Student: The target is a STAS domain-containing protein from Actinoplanes: MQHHQEELTISAEETGLREVLVRISGELDIRTSSALLGALGTMLADDDVLLLRLDLSDVRFCDHAGLRALHALGEAAGPDRVRIVAAHSSVDTILRLCRIPAFLGHTPPNGDLPGPFGRPRAGVAERSREGT

The starting nanobody, numbered sequentially, is: EVQLVESGGGVVQPGGSLRLSCAASGFTVSSMAMYWYRQAAGIERELIAAITSDGTTNYVDSVKGRFTISRDNSENTMYLQMNSLRAEDTGLYYCARIERIISGNHVRKGYIWGQGTLVTVSS

Structure prediction before any mutation:
Amino acid sequence: MQHHQEELTISAEETGLREVLVRISGELDIRTSSALLGALGTMLADDDVLLLRLDLSDVRFCDHAGLRALHALGEAAGPDRVRIVAAHSSVDTILRLCRIPAFLGHTPPNGDLPGPFGRPRAGVAERSREGT
Amino acid sequence: EVQLVESGGGVVQPGGSLRLSCAASGFTVSSMAMYWYRQAAGIERELIAAITSDGTTNYVDSVKGRFTISRDNSENTMYLQMNSLRAEDTGLYYCARIERIISGNHVRKGYIWGQGTLVTVSS
Repeated sequence: MQHHQEELTISAEETGLREVLVRISGELDIRTSSALLGALGTMLADDDVLLLRLDLSDVRFCDHAGLRALHALGEAAGPDRVRIVAAHSSVDTILRLCRIPAFLGHTPPNGDLPGPFGRPRAGVAERSREGT
Repeated sequence: EVQLVESGGGVVQPGGSLRLSCAASGFTVSSMAMYWYRQAAGIERELIAAITSDGTTNYVDSVKGRFTISRDNSENTMYLQMNSLRAEDTGLYYCARIERIISGNHVRKGYIWGQGTLVTVSS
């Protein structure tokens, strides 16, 4: 059983009209995904909430399981209900490794990543120039 | 104890102005988002304006450009400046604090309301 010091912490602030900013910090993986999905799902079920804005700038670890959890949330919620507004480099790294060029409205820096269904581009170094 | 007390309501002519105050006790107004709601007769309370902890403000379309939400941290008070008032602005005005307490996968949402202050726009 974990201490009250969570490996993932979640805080929420009502912002705008029917939108909530959720600040997430710590580690997003198989251990923490279920609690995160539960909390975010509960907020999305609130009729007063049209948009969750996710601030992931303090998610210092994110793996494939964490990414799958956020994807499932976005799919279940529908278009324009969940948006990432900031991301730590750990999130950008897993998006690059999974070849995902954009995710919940977020594009990792150096957006020269191949798409999840695309072939690697010829001359990757040529296409990885600064363009963020 | 956390309390919110609204004041500044009254009777004004169309086109007039009022400034509502929301005095807070038991917490600091800048520590979280704060809200103004209004309730016309026979209608549920509706959100009209918000100010976040970082000072970002948002408004419903019907009040944009006419109403301004602000706060004074030294007085621990939030304000709603209402200009170019219309008959449709008549109602009870409430300030509110919304709490979302997150523990694991459990989220509780609650409102802390003031008592309301009446605004009547009538010629």

Tutor: Every structure and outcome here is a computed prediction, not a measurement.

Student: What does R100F/K109L do in the binder's CDR3?

Tutor: Arg100 lies against target Ala12, Val20 and Met43 and forms salt bridges with Glu14 and Asp46, while Lys109 pairs with target Asp46 and Asp48. The variant is predicted to bind worse. No reliable pose emerges. Removing two positive charges beside acidic residues may hurt, but neither substitution is isolated.

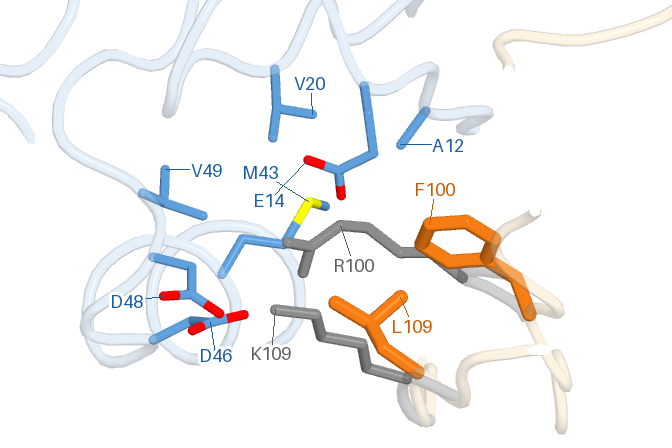
R100F/K109L on the earlier pose near target Glu14, Met43, Asp46 and Asp48, with old side chains gray, new ones orange and target residues blue. Throughout, dashed lines are the polar contacts of just the one model drawn; the text goes by what most predictions agree on, which may be fewer bonds.

Student: And N58S, where CDR2 touches target Leu17?

Tutor: It is predicted to be tolerated, with little change. Its placement is uncertain, so contacts cannot explain why. The starting design remains the incumbent, our best so far.

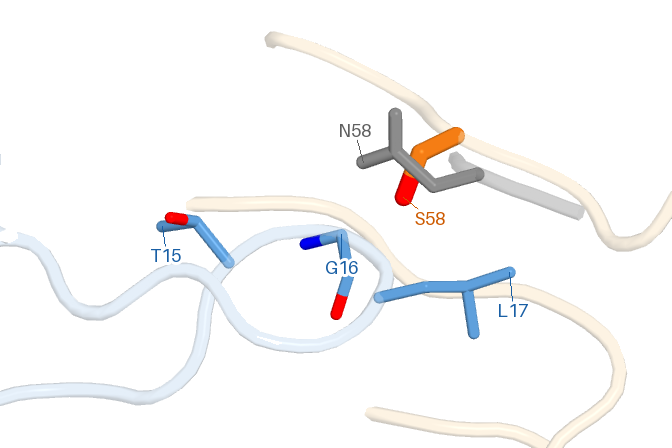
N58S beside target Thr15, Gly16 and Leu17.

Student: What about I98L/V107G in CDR3?

Tutor: Ile98 touches target Glu14, and Val107 rests on the target helix at Ala39, Thr42 and Met43. The pair is expected to reduce affinity. There is no dependable pose. Glycine may sacrifice packing and loosen the loop, though Leu98 could contribute too.

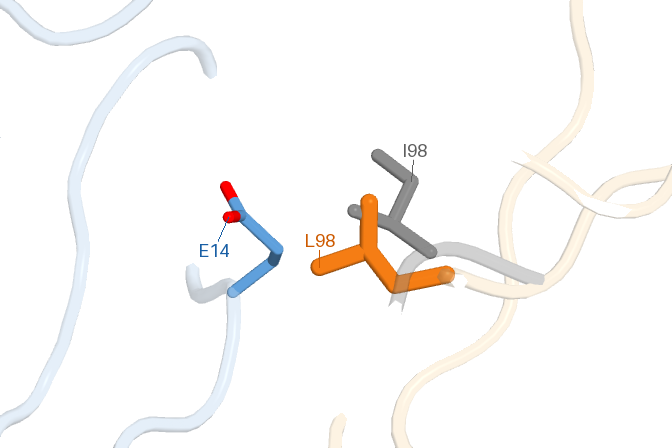
I98L overlaid on the earlier pose beside target Glu14.

Student: In CDR1, Ala33 only grazes target Glu14. How does A33V fare?

Tutor: This variant is expected to be a stronger binder and becomes the incumbent. Val33 packs against target Glu14 and Thr15, and binder Tyr35 gains a hydrogen bond to Glu14. The extra methyl groups probably fill spare room along the strand.

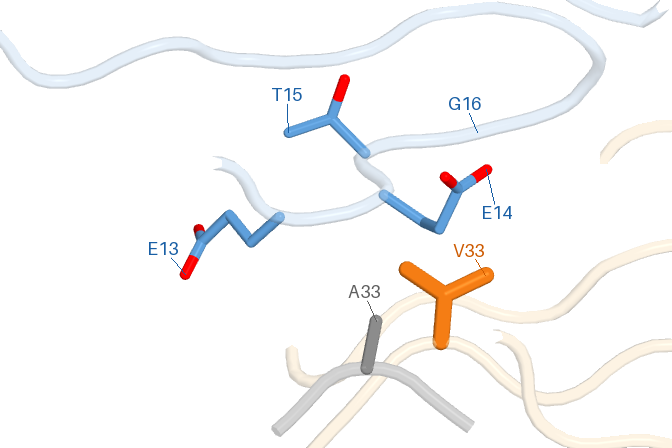
A33V beside target Glu14 and Thr15.

Student: What happens with I102T/K109E?

Tutor: Binder Ile102 covers target Ile10 and Ser11, and Lys109 pairs with target Asp46 and Asp48. Together the substitutions are predicted to be severely damaging. No trustworthy pose results. Glutamate plausibly repels the aspartates and threonine offers less nonpolar surface, but their shares are unknown.

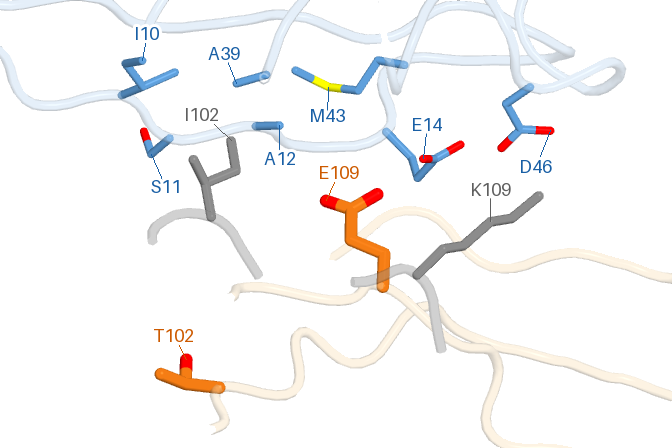
I102T/K109E on the earlier pose near target Ile10, Ser11 and Asp46.

Student: CDR3's Asn105 sits against target Ala35 and Gly38. What of N105Y?

Tutor: It is predicted to bind about as well, so the incumbent stays. Tyr105 hydrogen-bonds to the backbone of target Leu8 and touches Ala35 and Leu36, while binder Val107 loses target Thr42. Gains and losses may cancel.

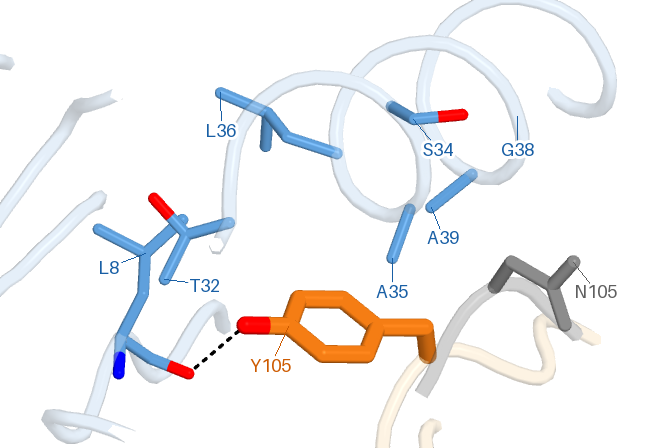
N105Y near target Leu8, Ala35, Leu36 and Gly38.

Student: And V33T/R100S?

Tutor: Val33 contacts target Glu14 and Thr15. Arg100 touches target Ala12 and Val20 and bridges to Glu14 and Asp46. A much weaker binder is expected. Without a reliable pose, I can only infer that serine leaves a nonpolar patch uncovered, with threonine's polarity perhaps adding a cost.

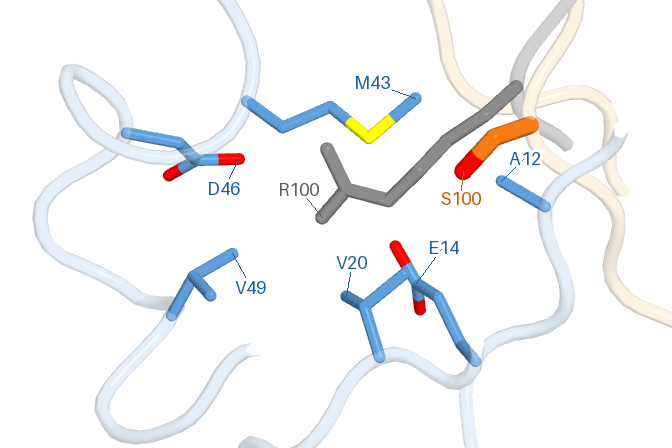
R100S near target Ala12, Glu14, Val20 and Asp46.

Student: What if V33K alone replaces that valine beside target Glu14 and Thr15?

Tutor: That is predicted to impair binding. Its pose is unresolved, but lysine may be too long for a spot that suits valine, despite the nearby glutamate.

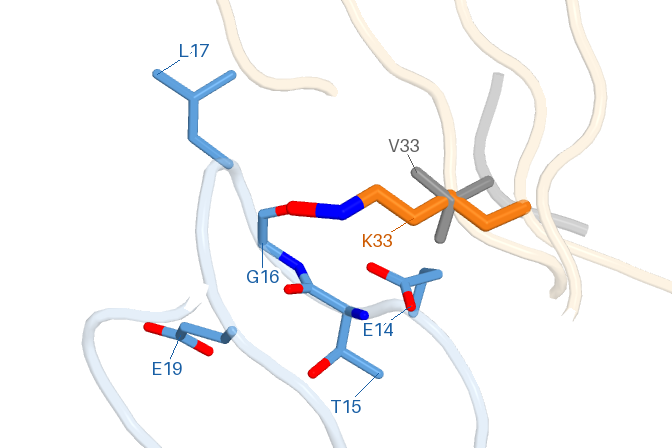
V33K near target Glu14, Thr15 and Glu19.

Student: How about V107L, where the binder meets target Ala39, Thr42 and Met43?

Tutor: It is expected to reduce affinity sharply, and no convincing pose appears. Leucine reaches farther and branches differently from valine, so it may crowd the helix. With the earlier glycine-containing variant, this suggests a narrow size preference.

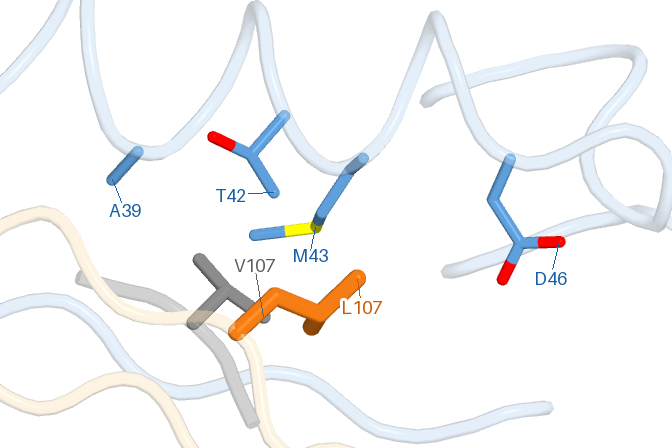
V107L beside target Ala39, Thr42 and Met43.

Student: R100Y replaces the arginine that touches target Ala12 and Val20 and pairs with Glu14 and Asp46. What follows?

Tutor: The variant is predicted to bind far better and becomes the incumbent, retaining A33V. Tyr100 nestles against target Ala12, Val20 and Met43. Binder Val33 and Ser53 gain backbone-to-backbone hydrogen bonds with target Glu14 and Thr15 respectively, and Tyr35 reaches target Leu17, although Ile98 loses target Glu14.

An aromatic ring on this nonpolar patch apparently outweighs the salt bridges. The R100F/K109L result may therefore reflect the loss of Lys109, the absent hydroxyl or the Ala33 background.

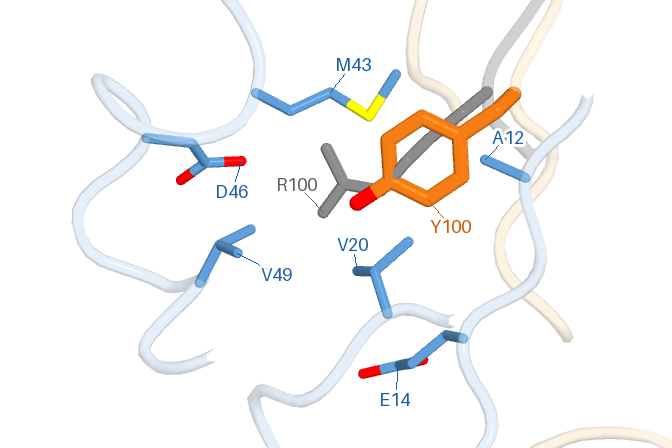
R100Y near target Ala12, Val20 and Met43.

Student: CDR2's Thr52 now touches target Gly16. What does T52A do?

Tutor: Affinity is expected to stay about level, and the incumbent keeps threonine. Ala52 still touches Gly16, suggesting the hydroxyl is dispensable. Target Leu17 trades binder Tyr35 and Asn58 for Val33.

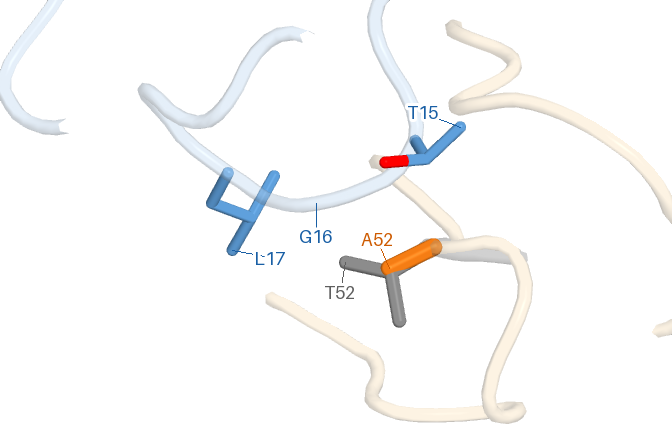
T52A beside target Thr15, Gly16 and Leu17.

Student: And Y35F/S53N?

Tutor: Binder Tyr35 hydrogen-bonds to target Glu14 and touches both it and Leu17. Ser53 lies against target Thr15, bonding to its backbone through both backbone and side chain. The pair is predicted to impair binding greatly. No pose is dependable, but both substitutions remove hydrogen-bonding hydroxyls, and either loss could matter.

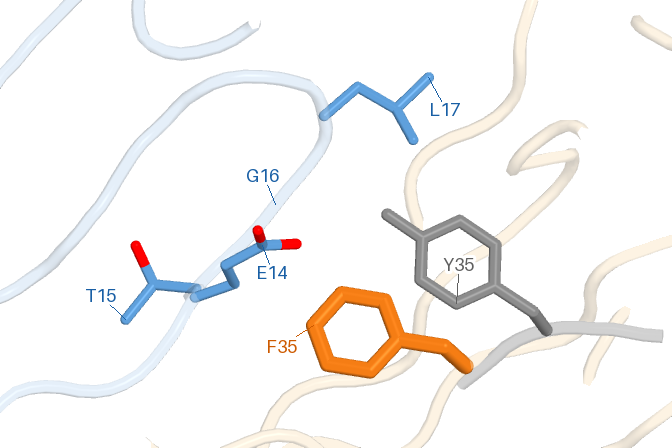
Y35F near target Glu14 and Leu17.

Student: What about S53I alone, at that same contact with target Thr15?

Tutor: This is expected to be a weaker binder. Ile53 still touches Thr15, but both hydrogen bonds disappear. Packing alone apparently cannot replace them.

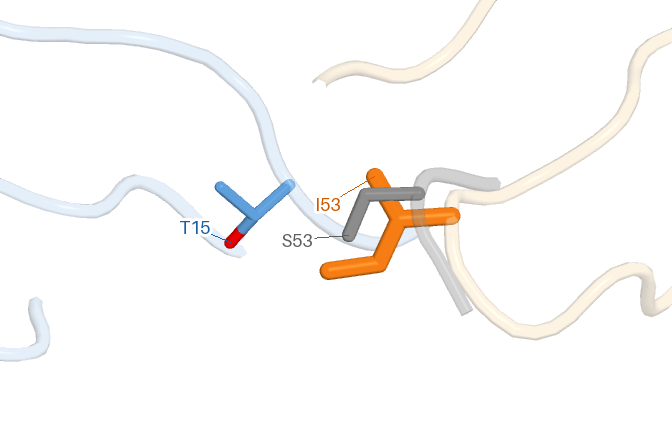
S53I beside target Thr15.

Student: How does Y100S/K109R compare?

Tutor: Tyr100 covers target Ala12, Val20 and Met43, and Lys109 pairs with target Asp46. The variant is predicted to bind far worse and lacks a credible pose. Arginine preserves the charge, so losing the ring seems the likelier cause, though neither substitution appears alone.

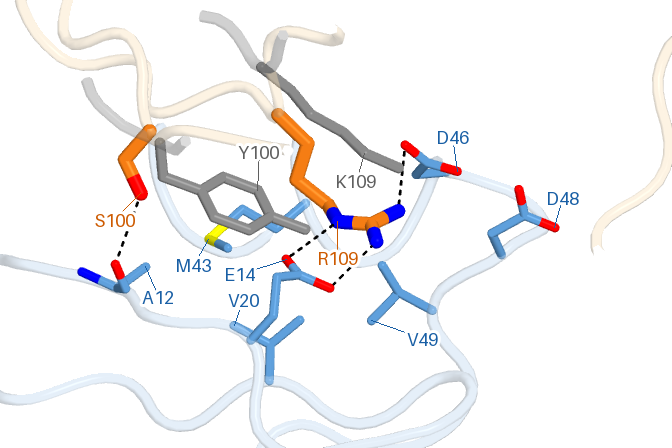
Y100S/K109R on the earlier pose near target Ala12, Val20, Met43 and Asp46.

Student: And T52A/N105A, where Thr52 touches target Gly16 and Asn105 touches target Ala35 and Gly38?

Tutor: The combination is predicted to improve binding and becomes the incumbent. Both alanines keep those contacts, and Ala105 adds a backbone-to-backbone hydrogen bond with target Ala39. Binder Tyr35 and Asn58 lose target Leu17, and Ser53 loses its packing against target Thr15 while keeping its hydrogen bonds. T52A alone changes little, so N105A probably supplies the gain, alone or in combination, perhaps by letting CDR3 settle closer to the helix.

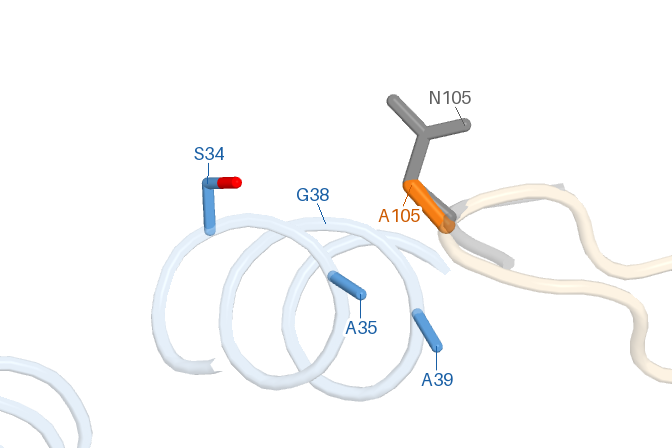
N105A beside target Ala35, Gly38 and Ala39.

Student: Which design ranks highest overall?

Tutor: A33V/T52A/R100Y/N105A, which has a confidently modelled interface and is expected to be a far stronger binder than the start: EVQLVESGGGVVQPGGSLRLSCAASGFTVSSMVMYWYRQAAGIERELIAAIASDGTTNYVDSVKGRFTISRDNSENTMYLQMNSLRAEDTGLYYCARIEYIISGAHVRKGYIWGQGTLVTVSS

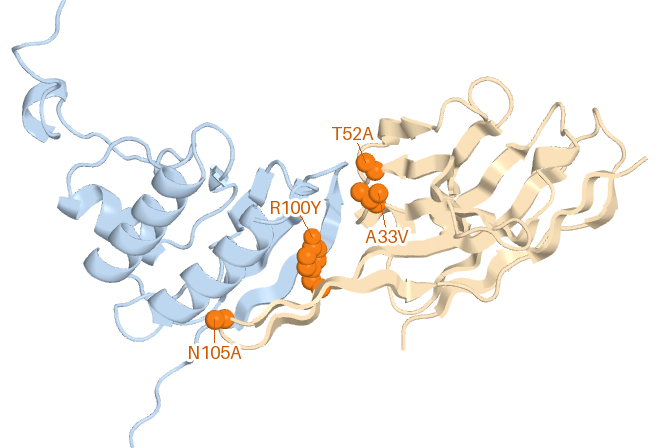
The whole final complex, with the target pale blue, the binder pale orange and side chains differing from the start as orange spheres.

Student: So what does this target want from a binder?

Tutor: Along the target strand at Glu14 to Gly16, the predictions favor a compact, nonpolar Val33, hydrogen bonding from Tyr35 and Ser53, and a small residue at binder position 52. In CDR3, they favor aromatic Tyr100 over target Ala12, Val20 and Met43, with small Ala105 and snug Val107 against the helix. They also support keeping Ile102 on target Ile10 and Ser11, and positive Lys109 by target Asp46 and Asp48, although that evidence comes from paired substitutions.

They disfavor lysine at binder position 33, isoleucine at 53 and leucine at 107. Less certainly, they argue against serine at 100, glycine at 107 and a negative charge at 109.